Interviewer: The target is a putative pre-16S rRNA nuclease from a Gammaproteobacteria bacterium: MVVIAIDYGEKKIGLAVGNTETMTSSPISIVKKAKTGFNWDELKEKIMEWEPNRIIIGKPLNMDGTRSDFMEKVERFAKKLRSIIDVEIEFFDERLTSFEARQLDEDSEMIDDVAAKIILDSWLNNEHS

The starting nanobody, numbered sequentially, is: QVQLQESGGGLVQAGGSLRLSCVASGRSFRRHSFVWFRQAPGKERKFVAAIQGSLTNYAESVKGRFTISRDNAKNTVHLQMNSLKPEDTAVYYCHSLDLRGFDDYWGKGTQVTVSS

In silico complex, binder last:
Amino acid sequence: MVVIAIDYGEKKIGLAVGNTETMTSSPISIVKKAKTGFNWDELKEKIMEWEPNRIIIGKPLNMDGTRSDFMEKVERFAKKLRSIIDVEIEFFDERLTSFEARQLDEDSEMIDDVAAKIILDSWLNNEHS
Amino acid sequence: QVQLQESGGGLVQAGGSLRLSCVASGRSFRRHSFVWFRQAPGKERKFVAAIQGSLTNYAESVKGRFTISRDNAKNTVHLQMNSLKPEDTAVYYCHSLDLRGFDDYWGKGTQVTVSS
């Protein structure tokens, strides 16, 4: 099946696409926030271009298990996305990504769609259970 | 909706082993990730190990000694703790995260005491 992973940010949304049959993934694009907010039509078009069967969104809990303020924003984003896209949405616990991958995400804005690819790669490895 | 009950704690000599269990009540056990945390008196709560499906991650201080696993038939997550050290002394908490909803849940904890 075709899967889209989303790395939500307040200013940018990173997208990656993968395939569970080939176990491959690629970063595909970044959607930037305009002054009036995210362009939801653009986001929907970029996702649905791939005709995905599943959408994966990273959940950014703190490593001590507390909920971050940012996690509530991610949850509101997910609720909105569910209202406009008829594709199953599930979360991935970002505490299960490798330390090196998380470090790269923190260091550069140019890696937001790479951060989405990291989430998707981790999720794809989970599907072998 | 989900209730977590930890068990298997106790007093053990250094070098010994314990196996902790976290039993989850409720539907959708397979839709949850699970994390073991520990908290020593007067210290911050610290990450120990996480599991989502077959994917696992460990704190550096426990790698090679602790193993997290899950039994989907019994709705149970285990933490096998080998080669225990006095610094492993803590209350161990089970935490679950709903991967298709917005809720997370905590157990009440189980005490592990490692004597030298």

Designer: All structures and binding effects here are predictions, with no binder made or tested.

Interviewer: The first variant has Phe102→Met and Asp104→Glu in CDR3. Phe102 lies against the target's Glu75, Lys79 and Phe91, while Asp104 forms a salt bridge with its Arg67. What happens?

Designer: It scores far below the starting design, our reference. No reliable pose emerges, leaving these conservative substitutions' effect unexplained.

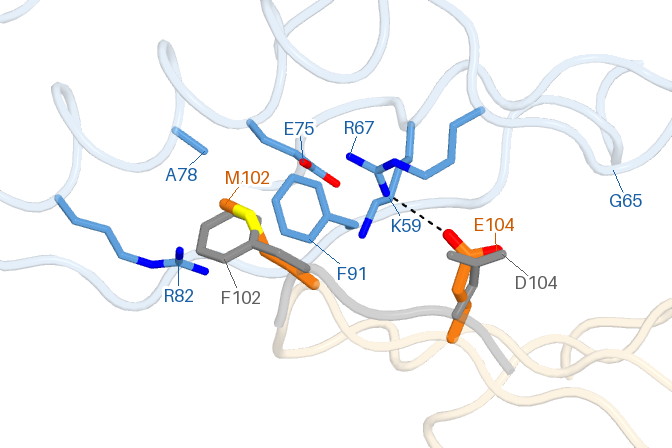
Phe102→Met and Asp104→Glu near target Arg67, Glu75 and Phe91, with old side chains gray, new ones orange and target residues blue. Dashes in these pictures mark polar contacts in a single prediction; a bond that most other predictions lack is treated as absent in the text.

Interviewer: What about Ser54→Met in CDR2 with Leu97→Tyr in CDR3? Ser54's backbone hydrogen-bonds to target Asn126, and Leu97 touches target Lys59, Leu61 and Asp93.

Designer: The predicted effect is strongly negative. The placement is uncertain, though either larger side chain might crowd the interface.

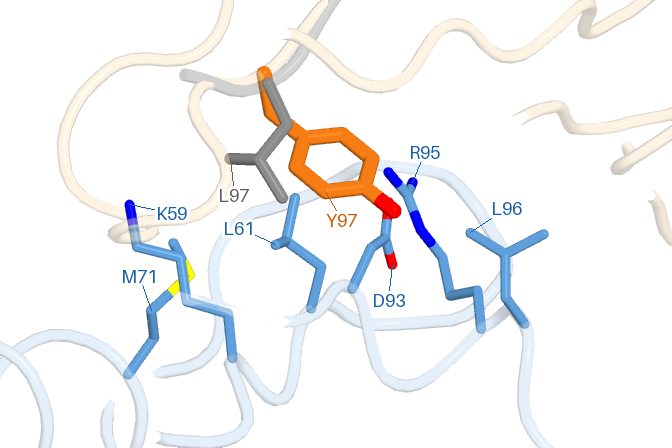
Leu97→Tyr, overlaid on the reference pose, near target Lys59, Leu61 and Asp93.

Interviewer: Take Asn57→Leu and Asp98→Gly. Asn57 hydrogen-bonds to the target's Arg95 backbone, and Asp98's backbone to its Lys59.

Designer: That scores well below the reference, with no dependable pose. Leucine's side chain cannot hydrogen-bond, and glycine may loosen CDR3.

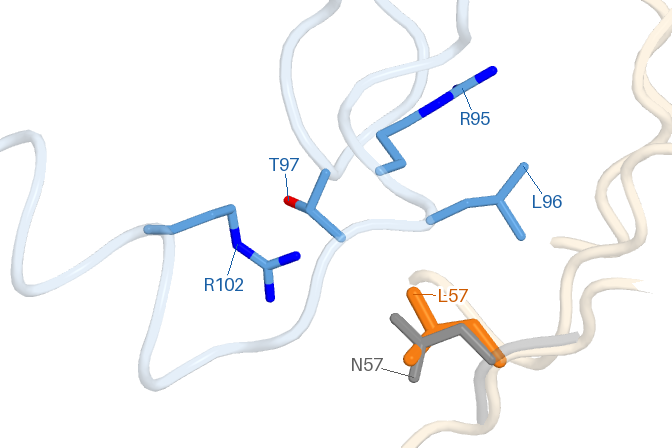
Asn57→Leu, overlaid on the reference pose, near target Arg95 and Leu96.

Interviewer: And Gly101→Glu with Asp104→Thr? Gly101's backbone bonds to target Lys59, and Asp104 pairs with target Arg67.

Designer: The predicted effect is negative, and the binding mode is unresolved. Threonine cannot make a salt bridge, and the loop may need glycine's conformational freedom.

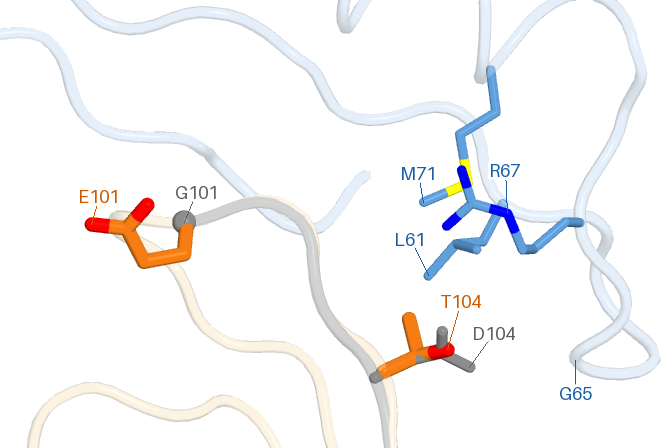
Gly101→Glu and Asp104→Thr near target Leu61, Arg67 and Met71.

Interviewer: Suppose Phe102→Met, replacing the ring beside target Phe91, comes with Gln52→Phe. Gln52 touches the target's Phe92 and Leu96 and hydrogen-bonds to its Asp93 backbone.

Designer: This pair scores below the reference, without a convincing pose. Phenylalanine cannot supply glutamine's hydrogen bond, which may contribute.

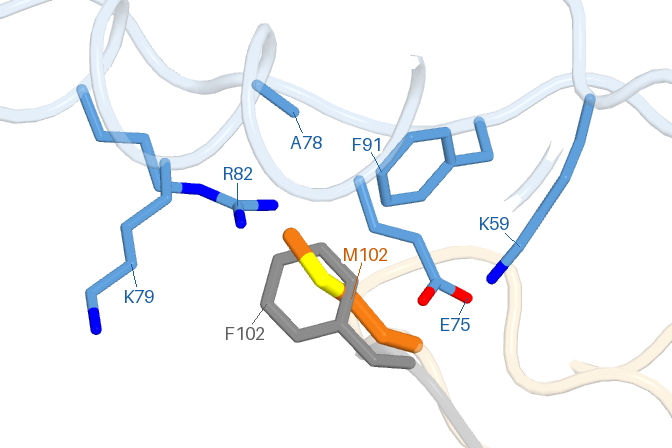
Phe102→Met near target Glu75, Lys79 and Phe91.

Interviewer: How about Gly53→Ala, Leu55→Val and Gly101→Tyr? Gly53 grazes target Asn126, Leu55 nestles among target Phe92, Leu96, Ser122 and Asn126, and Gly101 bonds to target Lys59.

Designer: The predicted effect is large and negative. With no trustworthy pose, I can only suggest that valine is too short or that replacing glycines strains the loops.

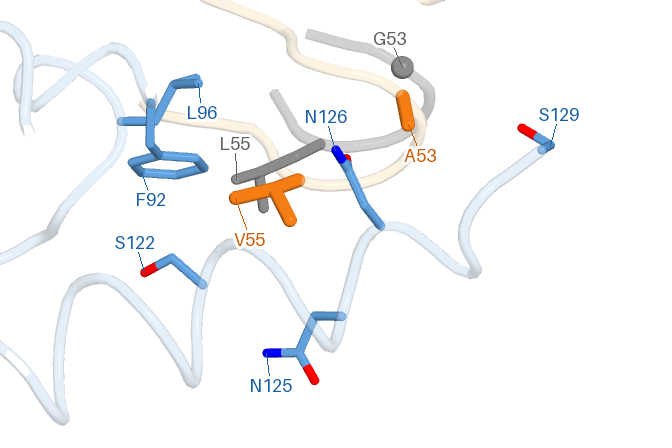
Leu55→Val and Gly53→Ala near target Phe92, Leu96 and Asn126.

Interviewer: Consider Asp98→Pro and Leu99→Asp. Asp98's backbone bonds to target Lys59. Leu99 pairs backbones with target Phe91 and rests against that ring and Phe92.

Designer: It scores far below the reference and finds no clear pose. Proline restricts the backbone, and aspartate probably suits that aromatic strand poorly.

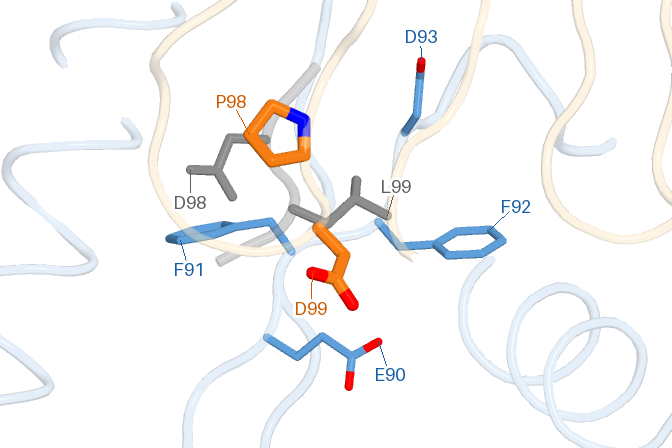
Leu99→Asp and Asp98→Pro beside target Glu90 through Asp93.

Interviewer: What of Leu55→Ile and Phe102→Leu, where the old side chains contact target Phe92 and Phe91 respectively?

Designer: A strongly negative effect is predicted, with the pose in doubt. Both stay hydrophobic, so shape may matter as well.

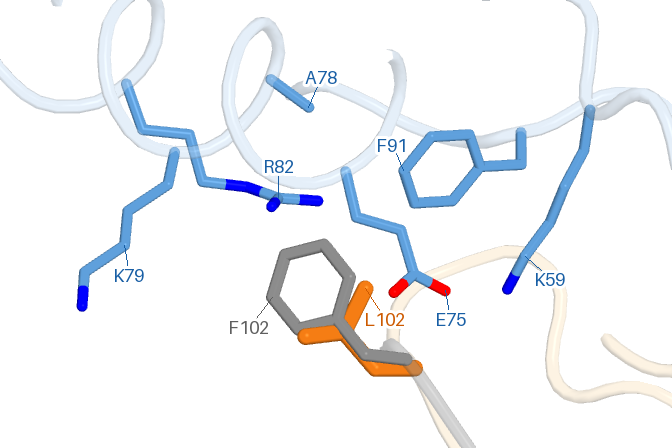
Phe102→Leu near target Glu75, Lys79 and Phe91.

Interviewer: Now Leu97→Glu with Phe102→Met. Leu97 sits against target Lys59, Leu61 and Asp93, and Phe102 against target Glu75, Lys79 and Phe91.

Designer: This scores far above the reference and replaces it, so both substitutions carry forward. Glu97 still touches the target's Lys59 and Leu61 and adds salt bridges to its Lys59 and Arg67. Met102 keeps the backbone bond to target Arg67 and fits among target Lys59, Met71, Val74, Glu75 and Phe91. The binder's Arg100 loses a salt bridge to target Glu90, but also an unfavorable approach to target Arg54.

Charge pairing plausibly helps. Met102 scores poorly with other partners, so its value may depend on Glu97, but neither is assessed alone.

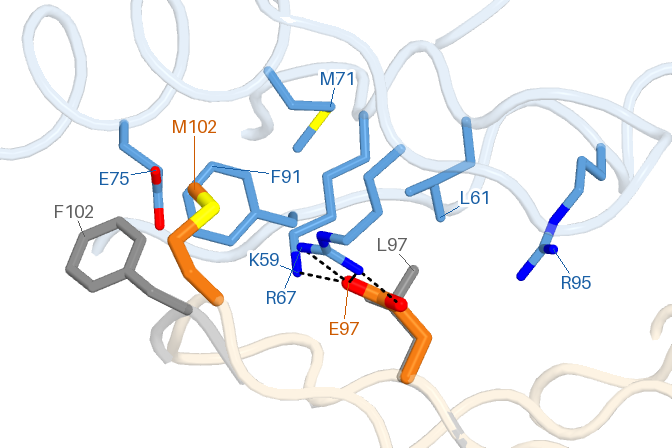
Phe102→Met and Leu97→Glu near target Lys59, Arg67, Met71 and Phe91.

Interviewer: From there, what do Leu55→Tyr and Ala59→Leu do? Leu55 now touches target Phe92, Ser122, Asn125 and Asn126, while Ala59 skims target Phe99.

Designer: The variant scores far below the new reference. Tyr55 contacts target Leu96 and Ser122 but loses the other three, and binder Leu59 makes no lasting contact. Binder Arg100 also loses its backbone bond to target Arg82. The ring seems to fit less well than leucine.

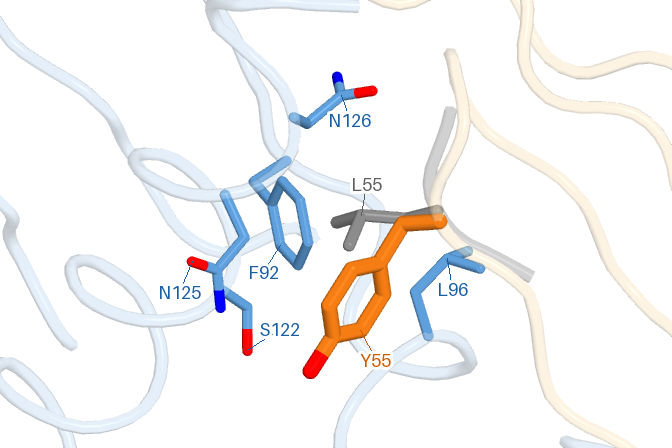
Leu55→Tyr near target Phe92, Leu96, Ser122 and Asn126.

Interviewer: Next are Thr56→Met, His95→Trp and Arg100→Ile. The first two brush target Leu96 and Arg95 respectively, and Arg100 bonds to target Arg82 and Glu88.

Designer: The predicted effect is sharply negative, with no settled pose. Isoleucine cannot pair with Glu88's charge, and the added bulk elsewhere may interfere.

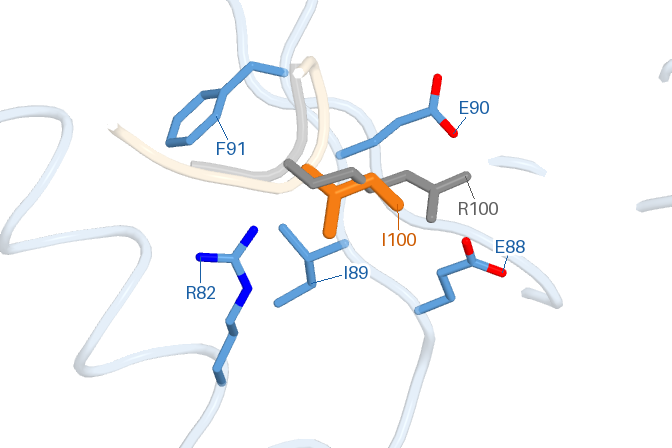
Arg100→Ile near target Arg82, Glu88 and Glu90.

Interviewer: And Gly53→Ile, Ser54→Met and Leu55→Arg? All three old residues meet the target's helix at Asn126, Gly53 only lightly.

Designer: Together they score far below the reference. The pose is unreliable, but three larger neighbors could overcrowd this CDR2 turn.

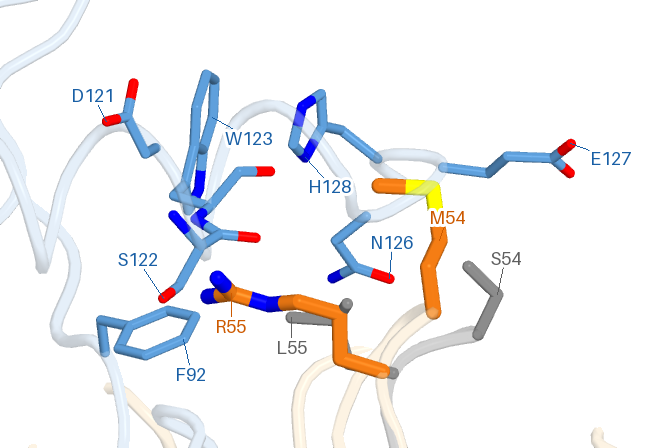
Leu55→Arg and Ser54→Met, overlaid on the reference pose, near target Phe92, Ser122 and Asn126.

Interviewer: What about Ala50→Tyr and Ile51→Phe? Ala50 rests on target Leu96, which Ile51 only just reaches.

Designer: The predicted effect is heavily negative, and no firm placement appears. There may be too little room for the rings.

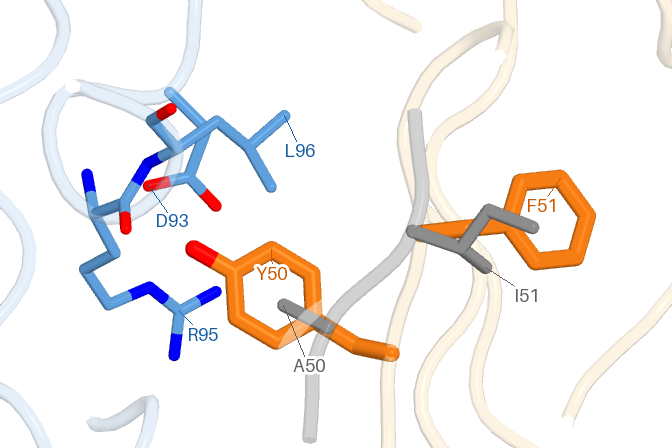
Ala50→Tyr and Ile51→Phe near target Asp93, Arg95 and Leu96.

Interviewer: Take Arg30→Ser, Arg100→Lys and Asp104→Glu. Arg30, in CDR1, has no persistent contact, while Arg100 and Asp104 form salt bridges with target Glu88 and Arg67 respectively.

Designer: It scores above the reference and takes its place, carrying all three forward. Lys100 and Glu104 keep their predecessors' partners, and Ser30 also stays clear, so contacts don't explain the gain. Glu104 appears in the first variant too, suggesting that context matters.

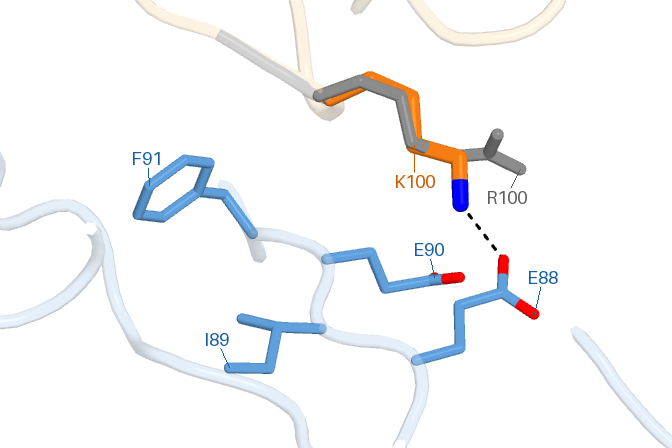
Arg100→Lys near target Glu88 and Glu90.

Interviewer: How do Glu97→Leu, Gly101→Ser and Met102→Trp fare? All three old residues contact target Lys59, Glu97 also pairs with target Arg67, and Met102 lies against the target's Met71 helix.

Designer: They score far below the reference, with no credible pose. Leucine cannot form Glu97's salt bridges, tryptophan may be too large, and serine may constrain the loop.

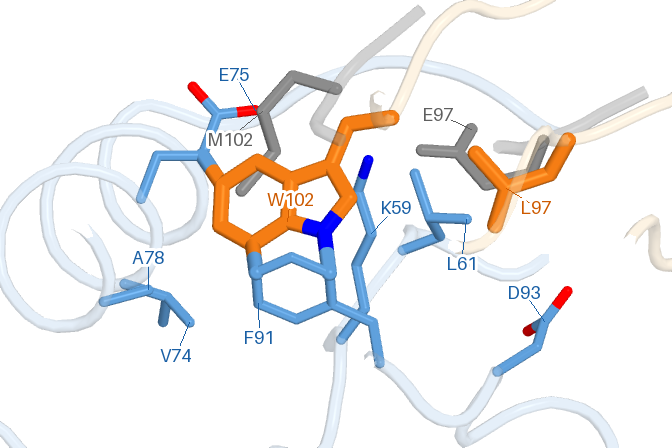
Met102→Trp and Glu97→Leu near target Lys59, Val74 and Phe91.

Interviewer: And Arg31→Ser with Gly101→Ser? In this reference, Arg31 forms a salt bridge with target Glu90, and Gly101's backbone bonds to target Lys59.

Designer: The predicted effect is strongly negative. Neither serine holds a contact. Binder Leu55 gains a backbone bond to target Asn126, but Glu97's packing and Asp98's bond with target Lys59 disappear, as does Lys100's bond to target Arg82. That suggests a displaced CDR3, on top of the lost salt bridge.

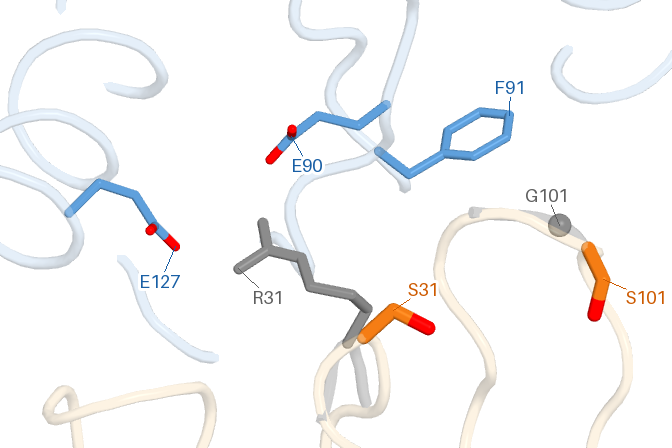
Arg31→Ser and Gly101→Ser with target Glu90, Phe91 and Glu127.

Interviewer: Which design comes out best overall?

Designer: The one with Arg30→Ser, Leu97→Glu, Arg100→Lys, Phe102→Met and Asp104→Glu. It scores far above the start, with a moderately confident predicted interface: QVQLQESGGGLVQAGGSLRLSCVASGRSFSRHSFVWFRQAPGKERKFVAAIQGSLTNYAESVKGRFTISRDNAKNTVHLQMNSLKPEDTAVYYCHSEDLKGMDEYWGKGTQVTVSS

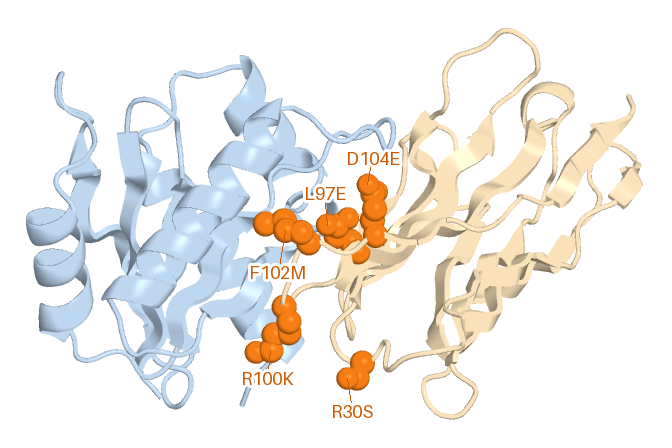
The final complex, with the target pale blue, the binder pale orange and changed side chains as orange spheres.

Interviewer: What does this target want from a binder?

Designer: The predictions favor acidic binder residues at 97 and 104 facing the target's Lys59 and Arg67, and basic ones at 31 and 100 facing its Glu90 and Glu88. They favor hydrophobic Leu99 along the target's Phe91 strand and, alongside Glu97, flexible Met102 against its Met71 helix.

In CDR2, the best design keeps small Ala50, Leu55 for packing, and Gln52, Ser54 and Asn57 for hydrogen bonds. Its framework residues Phe37, Arg45, Phe47 and Trp106 hold the target's loop from Met63 to Gly65.

The predictions argue against enlarging CDR2 residues or replacing the binder's Leu55, Asp98 or Gly101. Every variant changes several positions, though, so these preferences remain inferences.